Client: The target is a BolA family transcriptional regulator from Pseudomonadota. Its site combines an exposed strand edge, which offers backbone hydrogen bonds, with a helical face where greasy side chains lie among charged ones. How does a 92-residue minibinder satisfy both?

The target sequence is: MSAATIELLRQRLVVLQPESVSIQDDSHLHAGHAGARDGGHYQLQIVAQVFAGKSTIARHRMIYDAAGDLMRGSIHALSIRAEAPGEV

The starting binder is: SMEIYINGYLEDGEIYFNAAFSQDKLVKDAIDAFEEVKKLDIKTEKELIKALKIFGKTMKKILKEKGIDEEIHITPEVEGEELEDFTVSANN

Backbone model:
Amino acid sequence: MSAATIELLRQRLVVLQPESVSIQDDSHLHAGHAGARDGGHYQLQIVAQVFAGKSTIARHRMIYDAAGDLMRGSIHALSIRAEAPGEV
Amino acid sequence: SMEIYINGYLEDGEIYFNAAFSQDKLVKDAIDAFEEVKKLDIKTEKELIKALKIFGKTMKKILKEKGIDEEIHITPEVEGEELEDFTVSANN
């Protein structure tokens, strides 16, 4: 269930040509909330050259665009660390 | 500072929304507060804006309670159109 969502998100993010992608299912930390069961909570760490010079909000938009309809169903909330190479 | 991106969309004339949160020491508190706001019966853009202001007030209270000196930037968007963003801190 969450493994399929993680794999789909990883596949979608390939369009950003990332150097690294790490995705964790965070839903168990929020299981006591009424909305947590309807869509997963995920953490994403991604490094990609396309983020260089972009604001945090611009990087979030790029990730949203790549994720597409996953953000309208399987992913309820996403925490993001989006960095360019050399920012680490 | 913490960046929160709210993405709203319309389906069958009703509004739906999700959020992306920058990874920050407050991320758990922010997601919890966001989930509380989603319990409101939000169907219109006007109702979403009101709900995000409630979310902002909750986050301001948390910043004060924890003595955290940082800003939270909230950038809402509906159907790809940017709405007025706003900033929350313990002192604003």

Consultant: The binder's second strand pairs with the target's strand at Leu78 and Ile80. Its first and third strands cover the helical face around target Ile57, Arg61 and Tyr64, while its first helix meets a group of histidines. All structures and binding outcomes here are computed rather than measured.

Client: With the starting design as the current lead, which way does binding move in the Q23Y mutant?

Consultant: Neither way, by prediction. Gln23, in a binder loop, hydrogen-bonds to target Leu44, Gln45 and Ser79. Tyrosine gives up those bonds but keeps the backbone bond to Ile80 and the contact with Arg81, which may be enough. Gln23 stays.

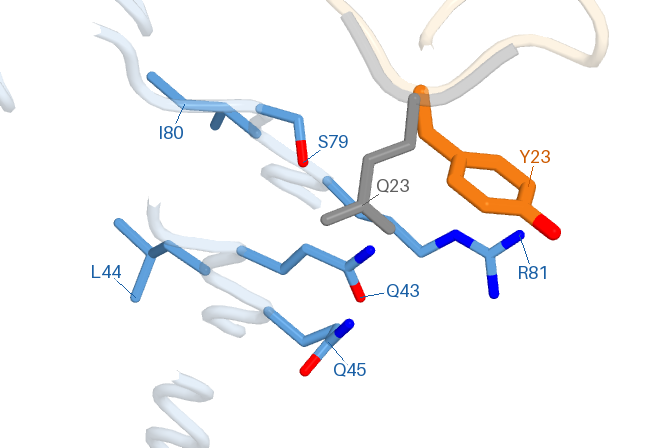
Q23Y beside target Gln45, Ser79, Ile80 and Arg81, with the old side chain gray, the new one orange and target residues blue. Throughout, dashed lines are the polar contacts of just the one model drawn; the text goes by what most predictions agree on, which may be fewer bonds.

Client: What does E82Q do to the interaction?

Consultant: Nothing notable is predicted. This binder loop residue trades a salt bridge with target Arg61 for a hydrogen bond, so a neutral partner seems adequate. The substitution is not kept.

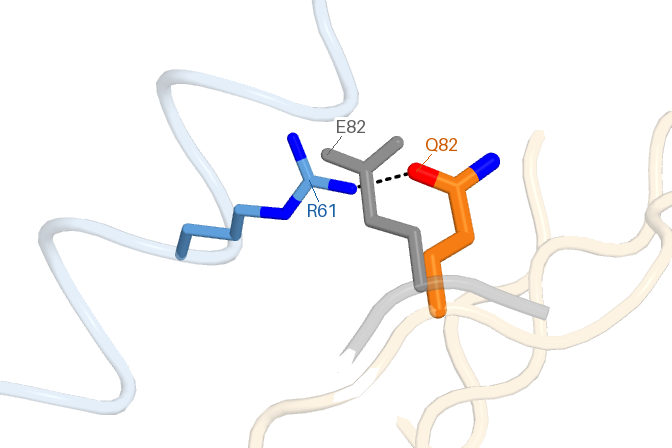
E82Q beside target Arg61.

Client: Is binding gained or reduced with E35N?

Consultant: Neither, in the model, so Glu35 stays. From the binder's first helix, it touches target His33 and hydrogen-bonds to His41. Asparagine bonds to His41 and His76, apparently an even exchange.

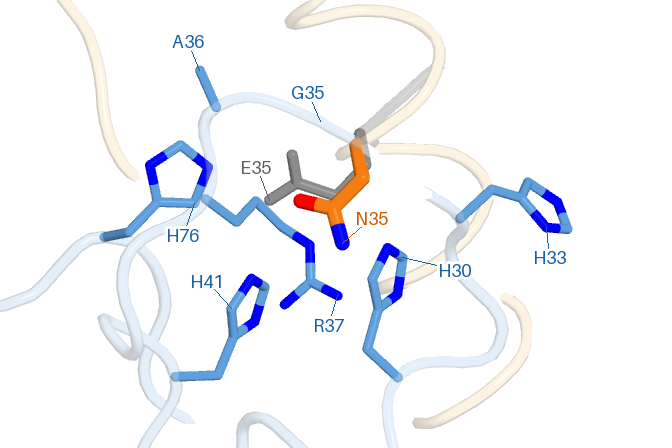
E35N among target His33, His41 and His76.

Client: Is E77L a favourable substitution?

Consultant: It is predicted to be neutral and is not adopted. The binder's third strand loses a salt bridge to target Arg61, which leucine only grazes, and binder Tyr5 replaces Thr75 against target Ile57. That bridge looks dispensable, perhaps because binder Glu82 also pairs with Arg61.

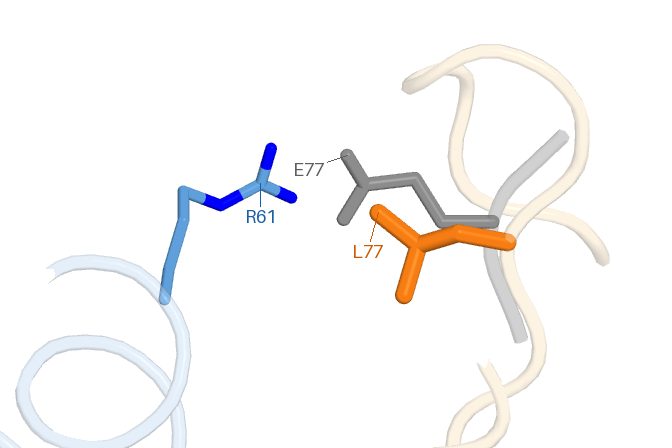
E77L near target Arg61.

Client: Is E36Q a downgrade from the current lead?

Consultant: No, the prediction is a lateral move, and the lead stands. Glu36, in the binder's first helix, hardly reaches target His33, and glutamine finds no lasting partner, so little seems at stake.

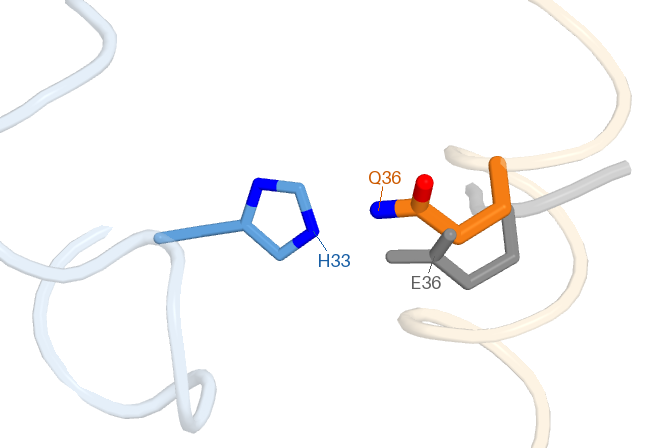
E36Q near target His33.

Client: In which direction does D32H move binding?

Consultant: No shift is predicted. Asp32, on the same helix, hydrogen-bonds to target His30 and His33, whereas histidine makes no persistent contact. Those bonds appear to add little, as is common where water competes. Asp32 remains.

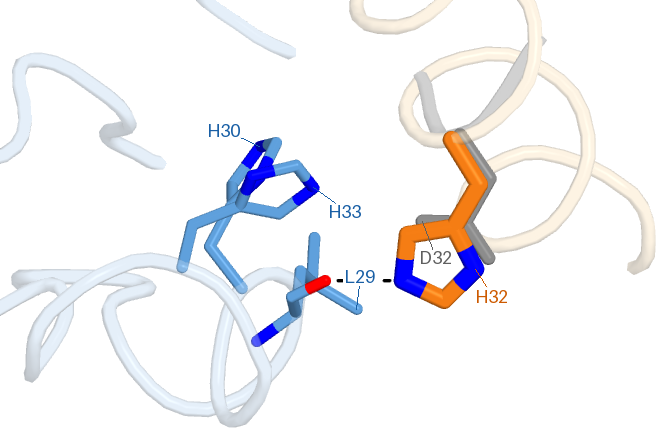
D32H with target Leu29, His30 and His33.

Client: What do N7Y and N18L together do to the interaction?

Consultant: They loosen it in the model and are dropped. Tyr7, on the binder's first strand, keeps the contact with target Tyr64 and adds a bond to the His60 backbone. On the second strand, Leu18 loses asparagine's hydrogen bonds to target Tyr64 and the Met71 backbone, and the backbones of binder Ala19 and Ala20 also release Tyr64. Losing that polar network may be the cost, but neither substitution can be blamed alone.

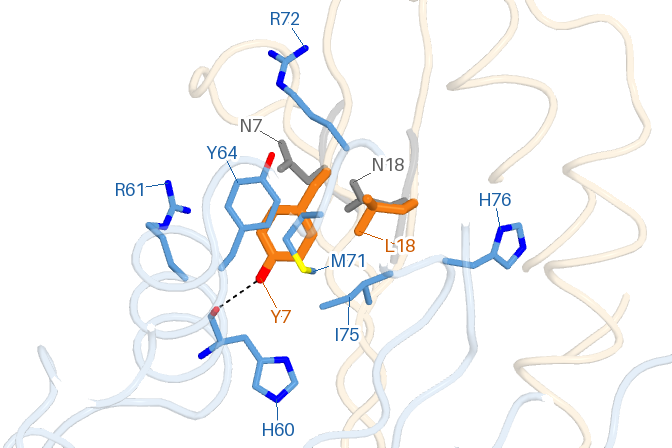
N7Y and N18L with target His60, Tyr64 and Met71.

Client: Does E35D gain binding or reduce it?

Consultant: Predicted binding is gained, and this mutant becomes the current lead. Aspartate keeps the hydrogen bond to target His41 and stops touching His33. Since the similarly sized asparagine makes no difference, the benefit may require both a short side chain and a negative charge, near the target's histidines and Arg37.

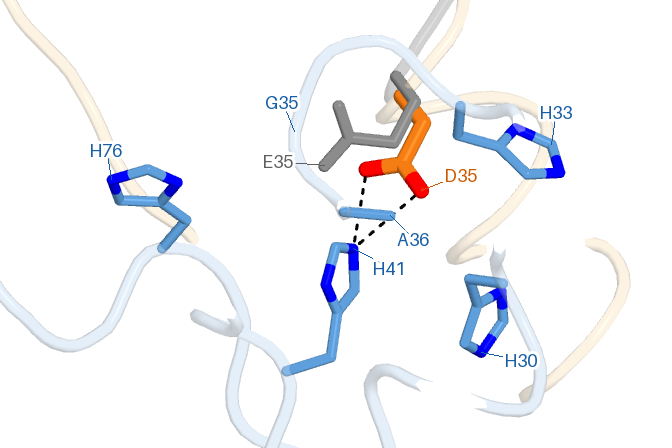
E35D among target His33, His41 and His76.

Client: Would Y5L be favourable?

Consultant: Yes, the prediction is favourable, and Y5L joins E35D in the current lead. On the first strand, leucine lies against target His60, Arg61 and Tyr64 just as tyrosine does, while binder Ala20 and Thr75 lose some packing. A compact aliphatic group may fit more comfortably, but the contacts don't explain the gain.

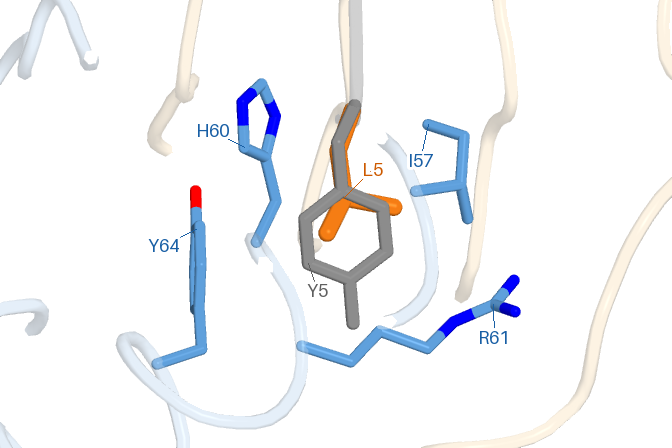
Y5L against target Ile57, His60, Arg61 and Tyr64.

Client: Should E3S with N18M count as a downgrade?

Consultant: Yes, a large predicted one, so neither is kept. Ser3, on the first strand, retains contact with target Thr56 and Ile57. Met18 nestles against the target but loses the hydrogen bonds to Tyr64 and Met71, and binder Ala19 loses a backbone bond to target His76. Suspicion again falls on replacing Asn18, though that change is not isolated.

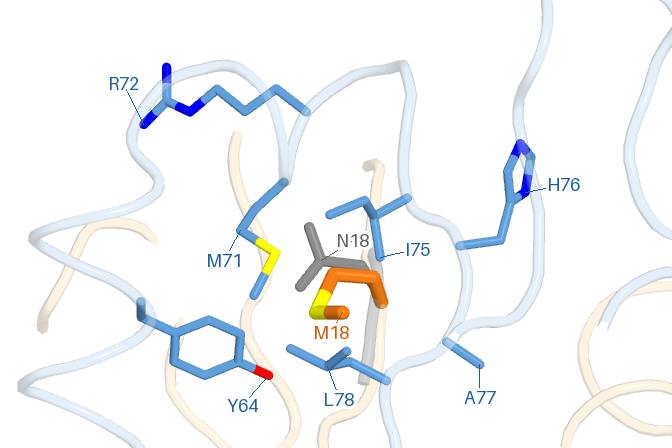
N18M with target Tyr64, Met71, His76 and Ala77.

Client: Which way does binding go with Q23E plus D35E?

Consultant: Downward, by prediction, and the lead stands. Binder Glu23 gains a salt bridge to target Arg81 but loses glutamine's bonds to Leu44, Gln45 and Ser79. In the current lead, Asp35 reaches target Arg37, His41 and His76, and glutamate keeps only His41. Undoing the earlier gain plausibly contributes, but the two effects can't be separated.

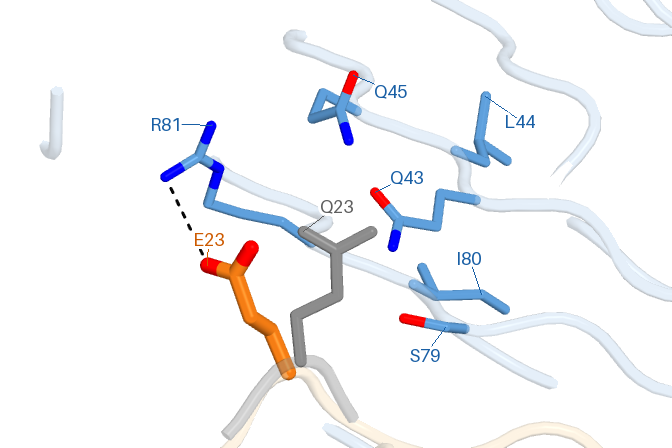
Q23E beside target Leu44, Gln45, Ser79 and Arg81.

Client: How does N7R affect the interaction?

Consultant: The modelled interaction holds, and the lead is unchanged. Arginine still rests on target Tyr64 and adds a salt bridge to Asp65, but it also approaches the positive Arg61. Attraction and repulsion may cancel.

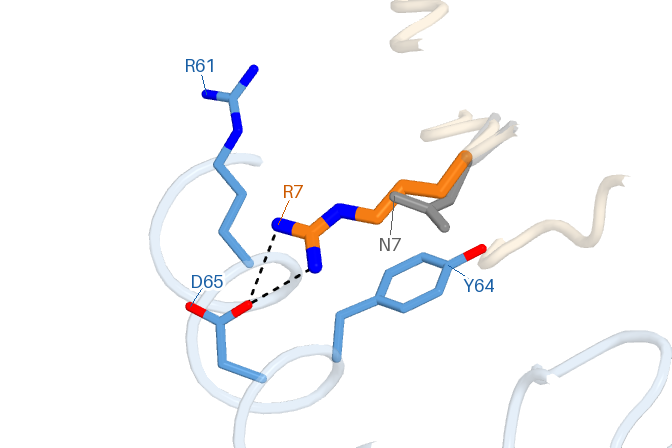
N7R with target Arg61, Tyr64 and Asp65.

Client: Is anything gained or lost with I49V?

Consultant: Predicted binding is unchanged, and Ile49 stays. Neither side chain, in the binder's second helix, makes lasting contact with the target.

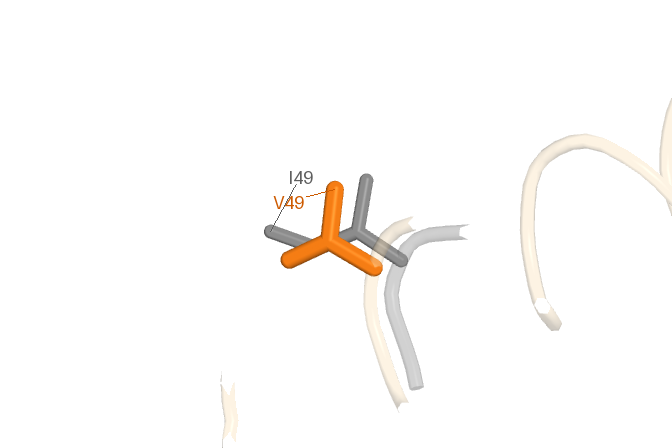
I49V, with no target residue close enough to draw.

Client: Is T75Q favourable for binding?

Consultant: No, it is computed to be unfavourable and is set aside. Thr75, on the third strand, only brushes target Ile57 and Arg61, while glutamine settles against Ile57. Placing an amide on a hydrophobic surface may carry a desolvation cost, although the contacts alone don't settle it.

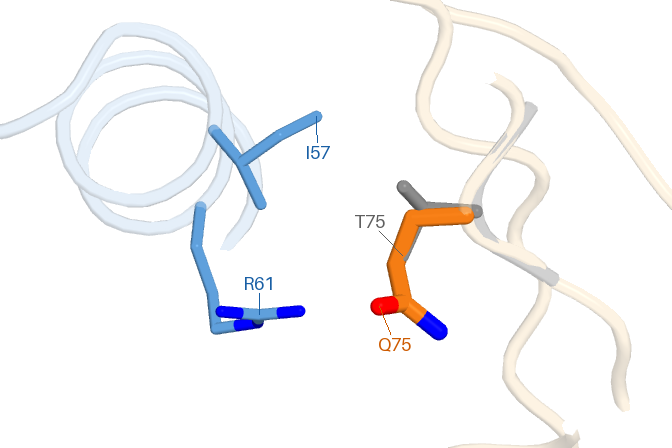
T75Q near target Ile57 and Arg61.

Client: Is the F34N mutant a step down from the current lead?

Consultant: Yes, a steep one in the prediction, so Phe34 stays. From the first helix, its ring leans on target His76. With asparagine, the binder cannot be placed reliably on the target. The ring may support both that contact and the binder's own fold.

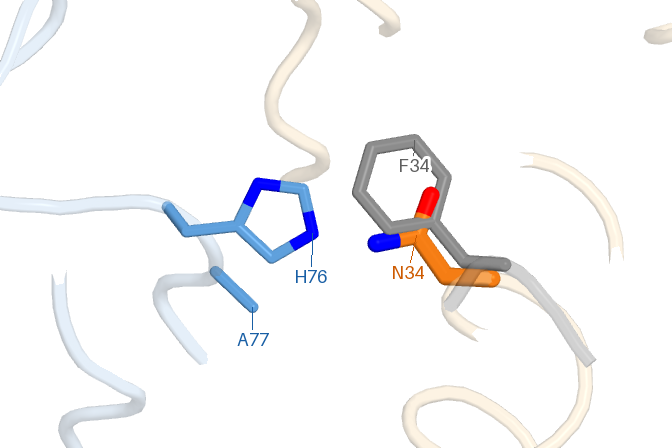
F34N near target His76 and Ala77.

Client: Where does binding go with A19T and I31W?

Consultant: Sharply downward in the model, and both are discarded. On the second strand, Thr19 keeps the backbone bond to target Leu78 but swaps the one to His76 for one to Tyr64. On the first helix, Ile31 scarcely meets target His41, whereas tryptophan spreads across Asp26, His41 and Ala77 through Ser79. Binder Gln23 also loses a bond to Ser79. The added bulk may disturb the strand pairing, though either substitution could be responsible.

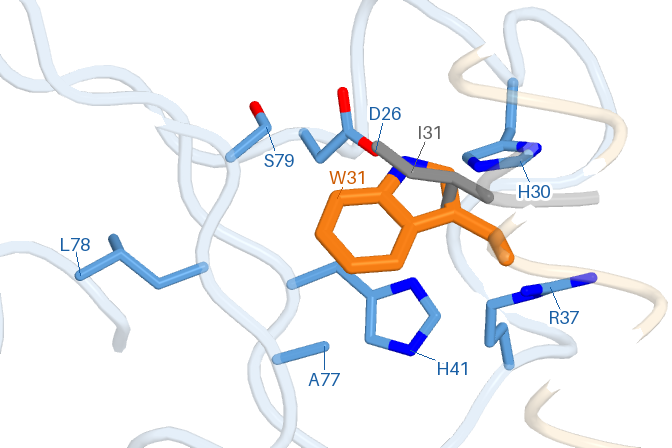
I31W with target Asp26, His41, Ala77, Leu78 and Ser79.

Client: What does N7R combined with A20V do to the interaction?

Consultant: It is predicted to tighten it, and both enter the current lead. Ala20, on the second strand, contacts only target Tyr64, while valine reaches His60, Tyr64, Met71, Leu78 and Ile80. Binder Arg7 again pairs with target Asp65 close to Arg61. Because N7R alone is neutral, valine probably supplies the gain, with or without arginine's help. Its branched side chain suits a strand and appears to fill a largely hydrophobic hollow.

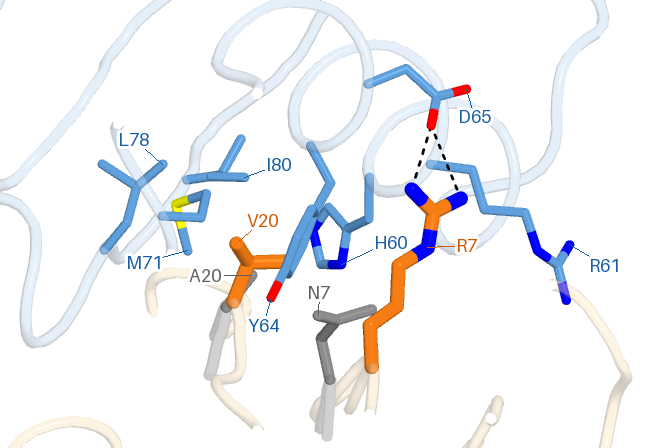
A20V and N7R with target His60, Tyr64, Asp65, Met71, Leu78 and Ile80.

Client: Is binding gained or reduced with K38E?

Consultant: Greatly reduced, by prediction, so Lys38 stays. It lies against target His76 from the first helix, and the mutant has no trustworthy bound arrangement. Another negative charge near binder Asp35 might unsettle this patch, but there are no new contacts to judge by.

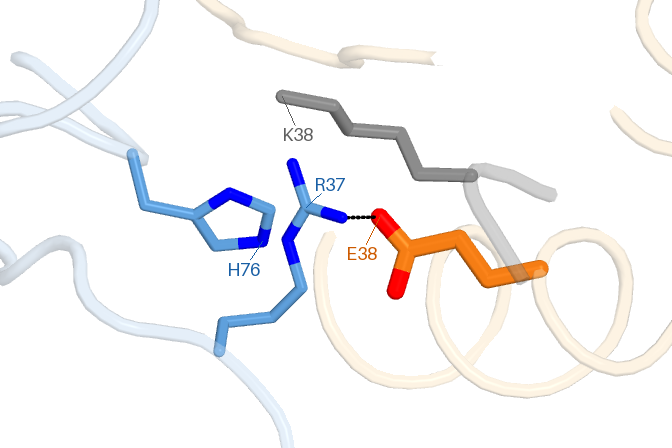
K38E near target Arg37 and His76.

Client: Is D35F a favourable change?

Consultant: No, the prediction is unfavourable, and Asp35 is retained. Phenylalanine replaces a hydrogen bond to target His76 with packing against His76 and Ala77, while binder Leu5 loses touch with target Ile57 and His60. The ring may shift the binder at a spot better suited to a small acid.

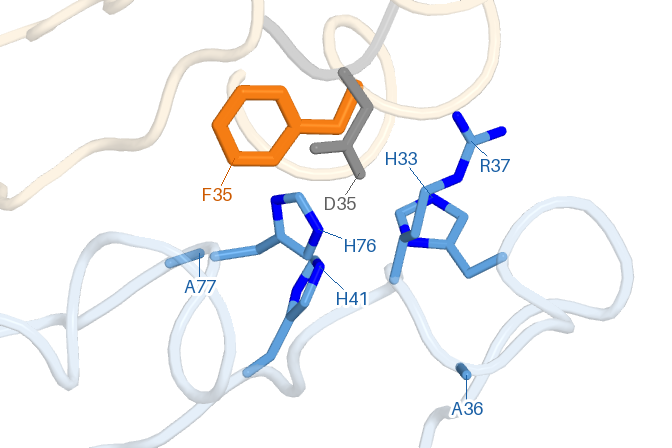
D35F among target Arg37, His41, His76 and Ala77.

Client: Which design is best overall?

Consultant: The one carrying Y5L, N7R, A20V and E35D. It is predicted to bind far better than the start, with a confidently modelled interface.

Its sequence is: SMEILIRGYLEDGEIYFNAVFSQDKLVKDAIDAFDEVKKLDIKTEKELIKALKIFGKTMKKILKEKGIDEEIHITPEVEGEELEDFTVSANN

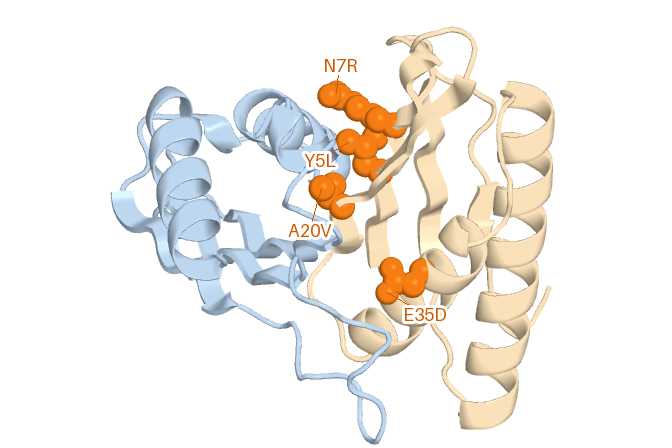
The final complex, with the target pale blue, the binder pale orange and side chains that differ from the start as orange spheres.

Client: So what does this target want from a binder?

Consultant: The predictions favour a strand paired with target Leu78 and Ile80 through the backbone of binder Phe21 and Gln23, with compact hydrophobic side chains, Val20 and Leu5, around target Tyr64. Beside them, they appear to favour the hydrogen-bonding amide of Asn18, though that evidence comes from double mutants. Facing target His76, they favour a short acid at binder position 35, with the aromatic Phe34 and positive Lys38 preserved.

They give little reward for individual salt bridges to target Arg61 or Asp65. On the binder, they argue against asparagine at 34, an acid at 38, a bulky ring at 35, glutamine at 75, and enlarging 19 and 31 together. Extra contact alone is not enough, and the predicted gains come with modestly sized side chains that match the local chemistry.